# A minibinder against a nucleotidyltransferase domain-containing protein

The target surface covered here combines helices, a stretch of strand and neighboring loops, with a mix of nonpolar and charged side chains. It belongs to a nucleotidyltransferase domain-containing protein from Chloroflexota, and its partner is a helical minibinder of 76 residues. All structures and binding effects are computed estimates that experiments would have to confirm.

Target sequence: MQKRRTQLEAKFGRAWQVAEQGAALLKSEFGAERVAVFGSLLAPNLFHHRSDVDLAVWGLPEDDYFRAVGRLQSLDGQISVDLVVVEMASPRLQKKIAHEGKLL

Starting binder: SEEEIRERLREEKKRLMSEFLELYEEAERIGMPIPDEQLREARDAIASIEDLENAVKVLRKVIRYLRRKIREKRAQ

Each variant is made from, and compared with, the best design so far. At first this is the starting binder, which cannot be placed on the target with confidence.

## Positions across the binder's three helices

For this binder, leucine in place of Phe20, in helix 1, is predicted to hinder binding. The edit trades an aromatic ring for a smaller aliphatic side chain. Neither version has a reliable placement on the target, so contacts cannot explain the decline. Phe20 stays.

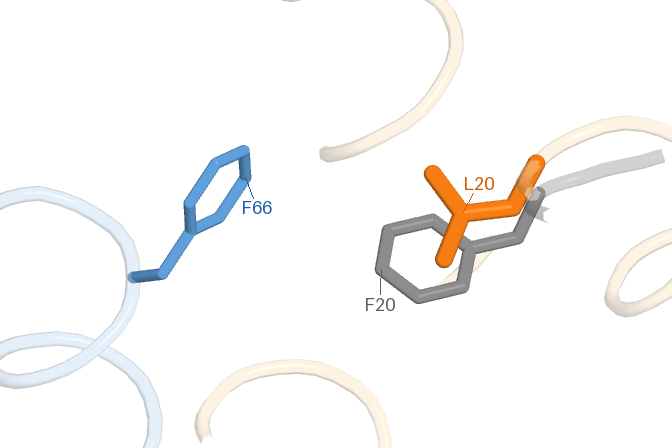
Leucine (orange) in place of binder Phe20 (gray), with target Phe66 in blue. In every panel, a dashed line is a polar contact in that particular model; the description keeps to bonds found in a majority of the models.

Set against the best design so far, tyrosine in place of Ala45, in helix 2, is predicted to underperform. A large ring with a polar hydroxyl replaces a methyl group, but the complex remains too uncertain to show a cause. The edit is dropped.

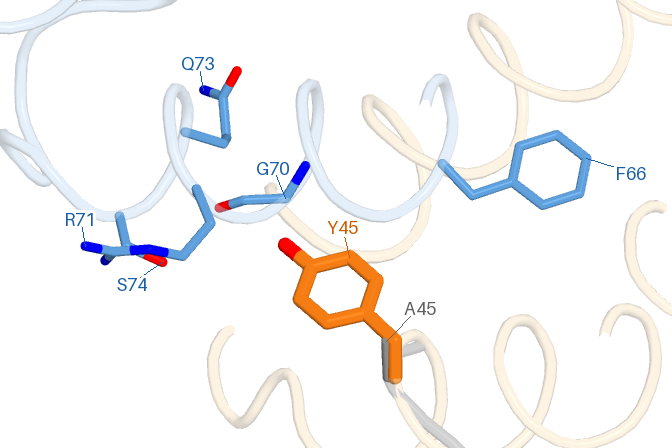
Tyrosine in place of binder Ala45, with the old binder laid onto the new pose and target Phe66, Gly70, Arg71, Gln73 and Ser74 drawn.

Tryptophan in place of Ala42, also in helix 2, appears inconsequential for predicted binding. The indole rests against target Phe66, whereas the alanine has no dependable position on the target. Reaching that ring is evidently not enough in this setting, and the edit is not kept.

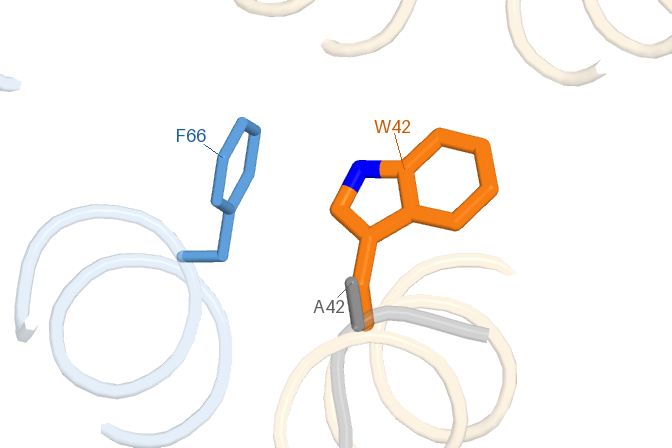
Tryptophan in place of binder Ala42, with target Phe66.

Aspartate in place of Asn54, in helix 3, is computed to be unfavorable for binding the target. It adds a negative charge with little change in size. The binder's placement is uncertain before and after, so no particular repulsion can be blamed. Asn54 stays.

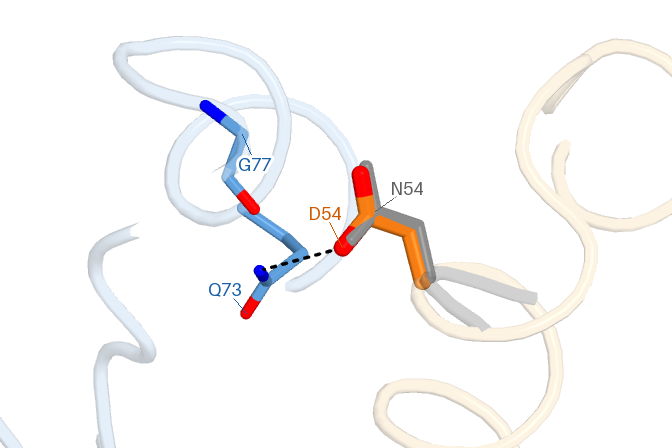
Aspartate in place of binder Asn54, with the old binder laid onto the new pose and target Gln73 and Gly77 drawn.

The variant with serine in place of Asn54 has lower predicted affinity than the best design so far. Serine is shorter and uncharged, so charge alone cannot account for both results at this position. Again there is no trustworthy complex to interpret, and the starting binder stands.

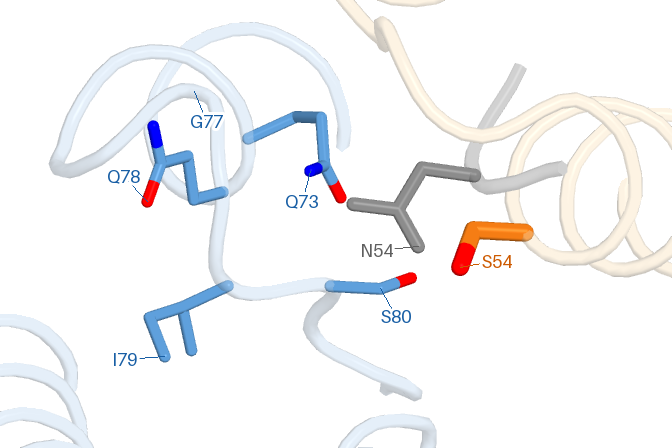
Serine in place of binder Asn54, with target Gln73, Gly77, Gln78, Ile79 and Ser80.

## The target helix from Phe66 to Gln73

For this binder, leucine in place of Ala45 is predicted to help binding greatly. The binder now takes a defined position, with the leucine reaching from helix 2 to target Val69 and Gly70. Glycine has no side chain and leaves room on a helix surface, which leucine plausibly fills better than the short alanine or the bulkier, more polar tyrosine. Leu45 is carried forward.

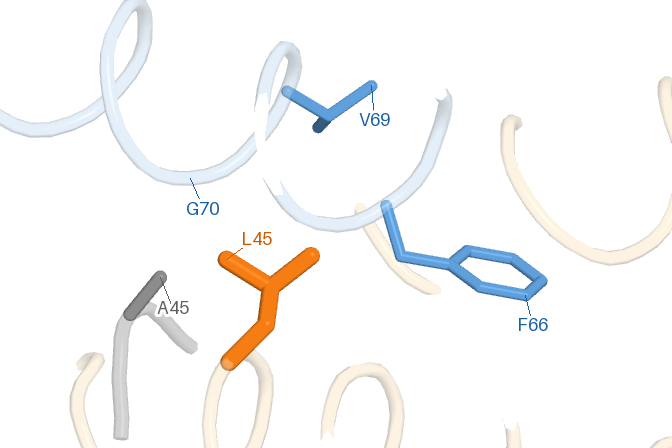
Leucine in place of binder Ala45, with target Phe66, Val69 and Gly70.

Compared with the best design so far, valine in place of Ala42 is predicted to perform far better. Both residues lie against target Phe66, but valine offers the ring more nonpolar surface. Contacts shift elsewhere too: binder Tyr65 meets target Phe66, binder Phe20 leaves it, and binder Gln38 parts from target Asp63. The gain may come from a closer fit around the ring, and Val42 is carried forward with Leu45.

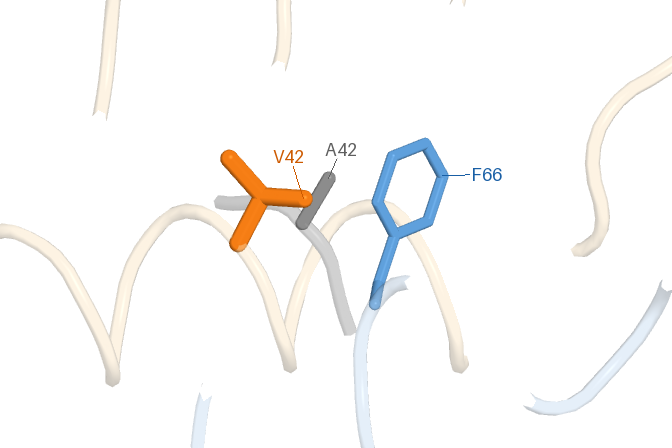
Valine in place of binder Ala42, with target Phe66.

Tryptophan in place of Val58, in helix 3, appears highly detrimental to predicted binding. The valine sits against target Gln73, and with tryptophan the binder no longer has a reliable placement. The indole is probably too large for the space between the two proteins. Val58 stays.

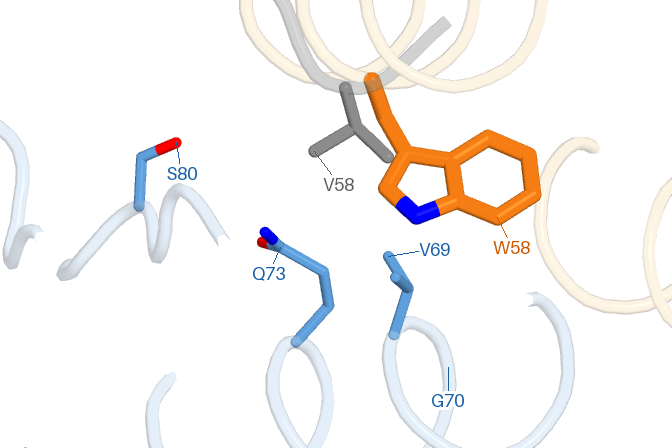
Tryptophan in place of binder Val58, with target Val69, Gly70, Gln73 and Ser80.

## Target Phe66 and the surrounding charges

Arginine in place of Lys57, in helix 3, has essentially no computed effect on binding. Either residue forms a hydrogen bond to the backbone of target Arg50 and a salt bridge with target Asp52. The arginine also brings its positive charge near that of Arg50, with no new attraction to show for it. Lys57 stays.

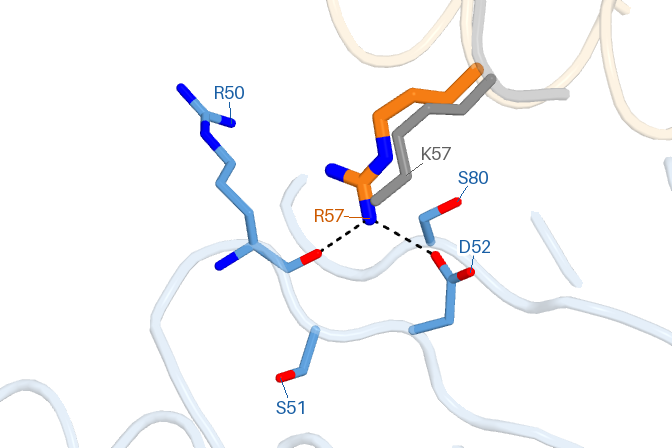
Arginine in place of binder Lys57, with target Arg50, Ser51, Asp52 and Ser80.

The variant with alanine in place of Glu41, in helix 2, has much lower predicted affinity than the best design so far. The glutamate only grazes target Phe66 and Arg67, and alanine makes no lasting contact. Binder Asn54 leaves target Ser80, while binder Phe20 and Gln38 return to target Phe66 and Asp63, respectively. The glutamate's light contacts hardly explain so large a loss, though longer-range attraction to Arg67 may help position the helix. Glu41 stays.

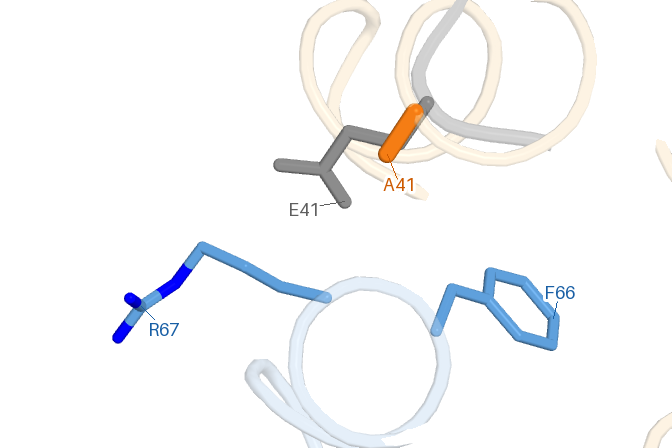
Alanine in place of binder Glu41, with target Phe66 and Arg67.

For this binder, leucine in place of Val42 is predicted to hinder binding severely. Although longer, leucine fails to maintain valine's contact with target Phe66. Binder Tyr65 also loses that ring, and binder Phe20 returns to it. Taken with alanine, and with tryptophan in the starting binder, this suggests that shape matters more here than nonpolar bulk. Val42 stays.

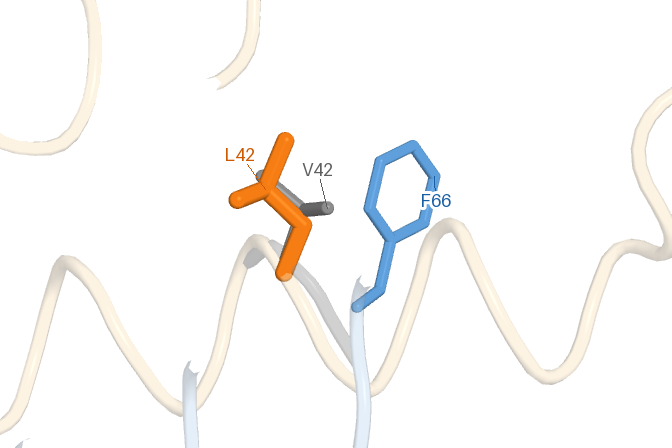
Leucine in place of binder Val42, with target Phe66.

Set against the best design so far, aspartate in place of Glu41 is predicted to underperform. The shorter acid still brushes target Arg67 but no longer reaches target Phe66. The loss is smaller than with alanine, which suggests that both charge and length count, although these faint contacts are thin evidence. The edit is dropped.

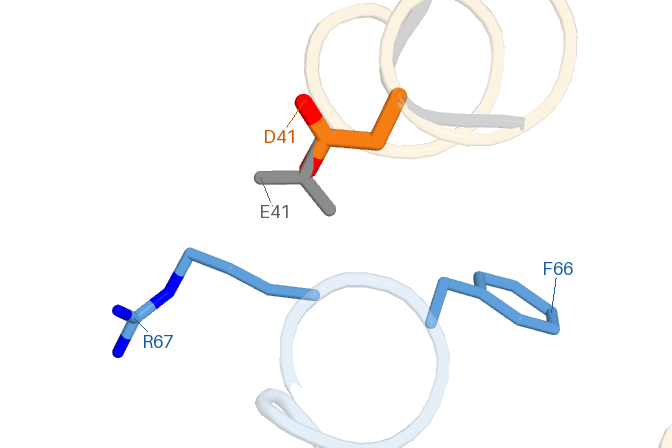
Aspartate in place of binder Glu41, with target Phe66 and Arg67.

Arginine in place of Lys69, in helix 3, appears inconsequential for predicted binding. It keeps lysine's contact with target Met88 and adds a salt bridge to target Asp63. Meanwhile binder Phe20 meets target Phe66, and binder Asn54 leaves target Ser80. The new bridge may bring little because charges give up favorable contact with water in order to pair. Lys69 stays.

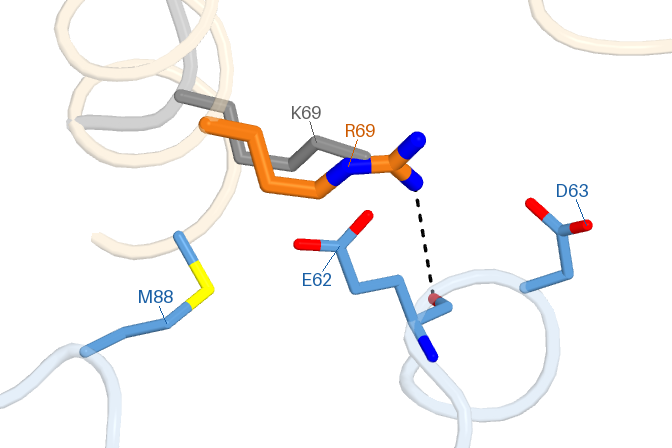
Arginine in place of binder Lys69, with target Glu62, Asp63 and Met88.

## Target Asp52 and the strand at Asp82

Glutamate in place of Lys61, in helix 3, is computed to be strongly unfavorable for binding. The lysine forms a salt bridge with target Asp52 and lies along target Asp82. Glutamate loses the bridge and sets a negative charge against Asp82, a repulsion that probably drives the loss. Binder Tyr65 also comes away from target Phe66 and Met88, while binder Glu72 meets Met88. The edit is dropped.

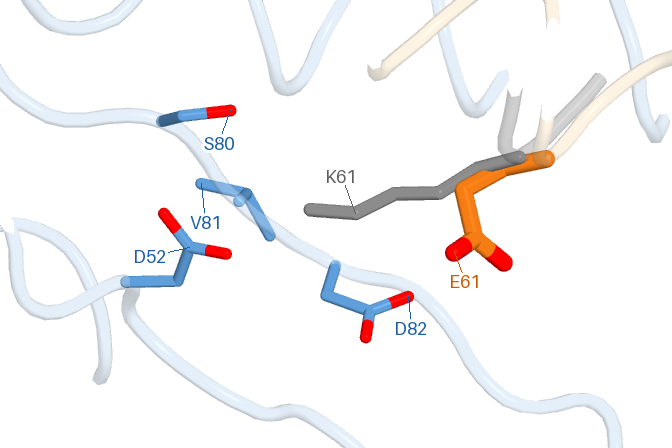
Glutamate in place of binder Lys61, with target Asp52, Ser80, Val81 and Asp82.

The variant with arginine in place of Lys61 has higher predicted affinity than the best design so far. Arginine keeps the bridge to target Asp52, now pairs with target Asp82 as well, and hydrogen bonds to target Ser80 and the backbone of target Val81. Its broad guanidinium group seems to suit this cluster of oxygens better than lysine's single amine. Further along the helix, binder Arg68 gains a hydrogen bond to the backbone of target Ala89. Arg61 is carried forward with Val42 and Leu45.

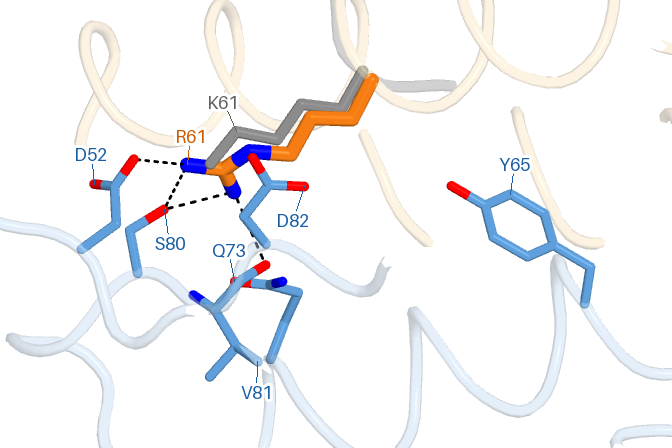
Arginine in place of binder Lys61, with target Asp52, Tyr65, Gln73, Ser80, Val81 and Asp82.

## The edge around target Met88

For this binder, glutamine in place of Arg68, in helix 3, is predicted to be binding-neutral. Like arginine, it lies against target Met88 and hydrogen bonds to its backbone, but it loses the bond to target Ala89. Neither that bond nor the positive charge seems essential. Arg68 stays.

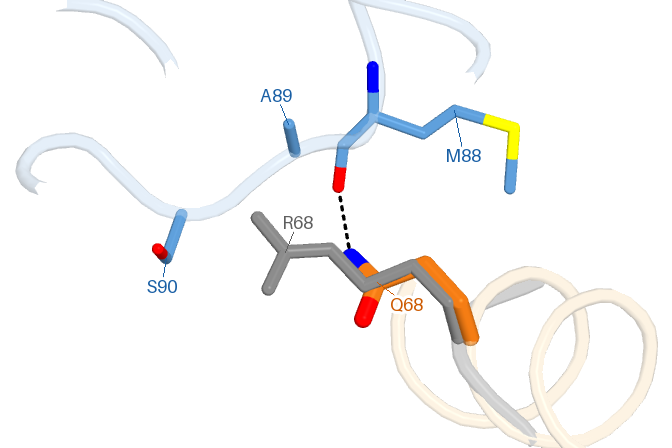
Glutamine in place of binder Arg68, with target Met88, Ala89 and Ser90.

Lysine in place of Arg68 is predicted to roughly match the best design so far. It gives up the hydrogen bonds to the target backbone and keeps only the packing against target Met88. All three side chains share that packing, so it may be all this position needs to supply. The edit is not kept.

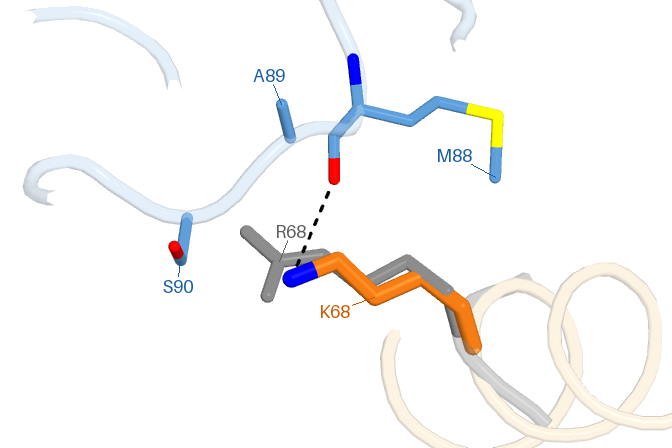
Lysine in place of binder Arg68, with target Met88, Ala89 and Ser90.

Arginine in place of Lys69, now in a binder carrying Arg61, again appears inconsequential for predicted binding. The contact with target Met88 persists, and this time the added salt bridge goes to target Glu62. The change of partner suggests a mobile side chain that gains little from either pairing. Lys69 stays.

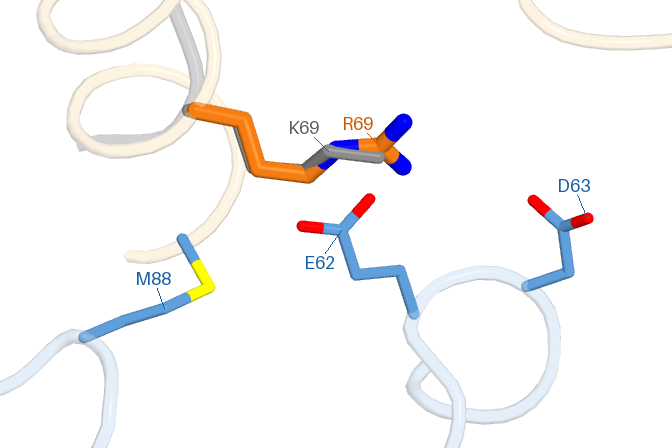
Arginine in place of binder Lys69, shown with target Glu62, Asp63 and Met88.

## The interface as a whole

The best design overall has valine in place of Ala42, leucine in place of Ala45 and arginine in place of Lys61. Its predicted binding is far better than that of the starting binder, and its interface is modelled with confidence.

Final binder: SEEEIRERLREEKKRLMSEFLELYEEAERIGMPIPDEQLREVRDLIASIEDLENAVKVLRRVIRYLRRKIREKRAQ

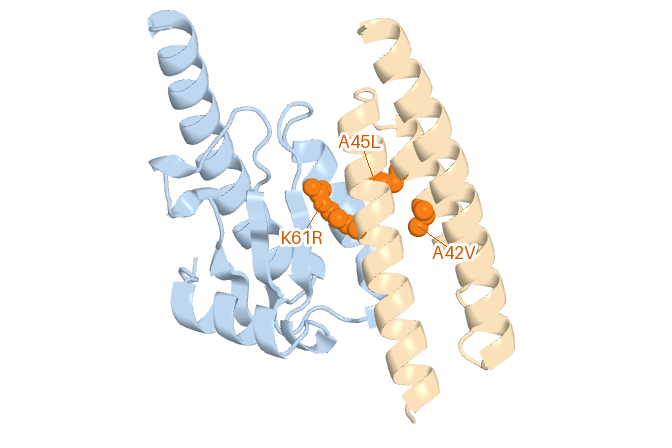
The whole final complex, with the target in pale blue, the binder in pale orange and the side chains that differ from the start as orange spheres.

Against the target helix, the predictions favor nonpolar side chains of closely matched size: valine at binder position 42 on target Phe66, leucine at 45 across target Val69, Gly70 and Gln73, and valine at 58 beside Gln73. Glutamate is preferred at binder position 41 despite its light contact. Binder Gln38 and Val62 also meet target Phe66, and binder Tyr65 lies against the target's own Tyr65 and Met88, though no variant tests these three.

Toward target Asp52 and Asp82, the predictions favor positive charge, particularly arginine at binder position 61. Lysine and arginine serve about equally at 57, and the untested binder Arg64 also pairs with Asp82. Binder positions 68 and 69 are more tolerant: every long side chain tried rests on target Met88, and extra polar bonds there bring no clear predicted gain.

The main things to avoid, by these predictions, are an acid at binder position 61, a large aromatic at 45 or 58, leucine at 42 and a shortened side chain at 41. Binder Phe20 and Asn54 are also better left alone, though that evidence comes only from uncertain models of the starting binder and its variants.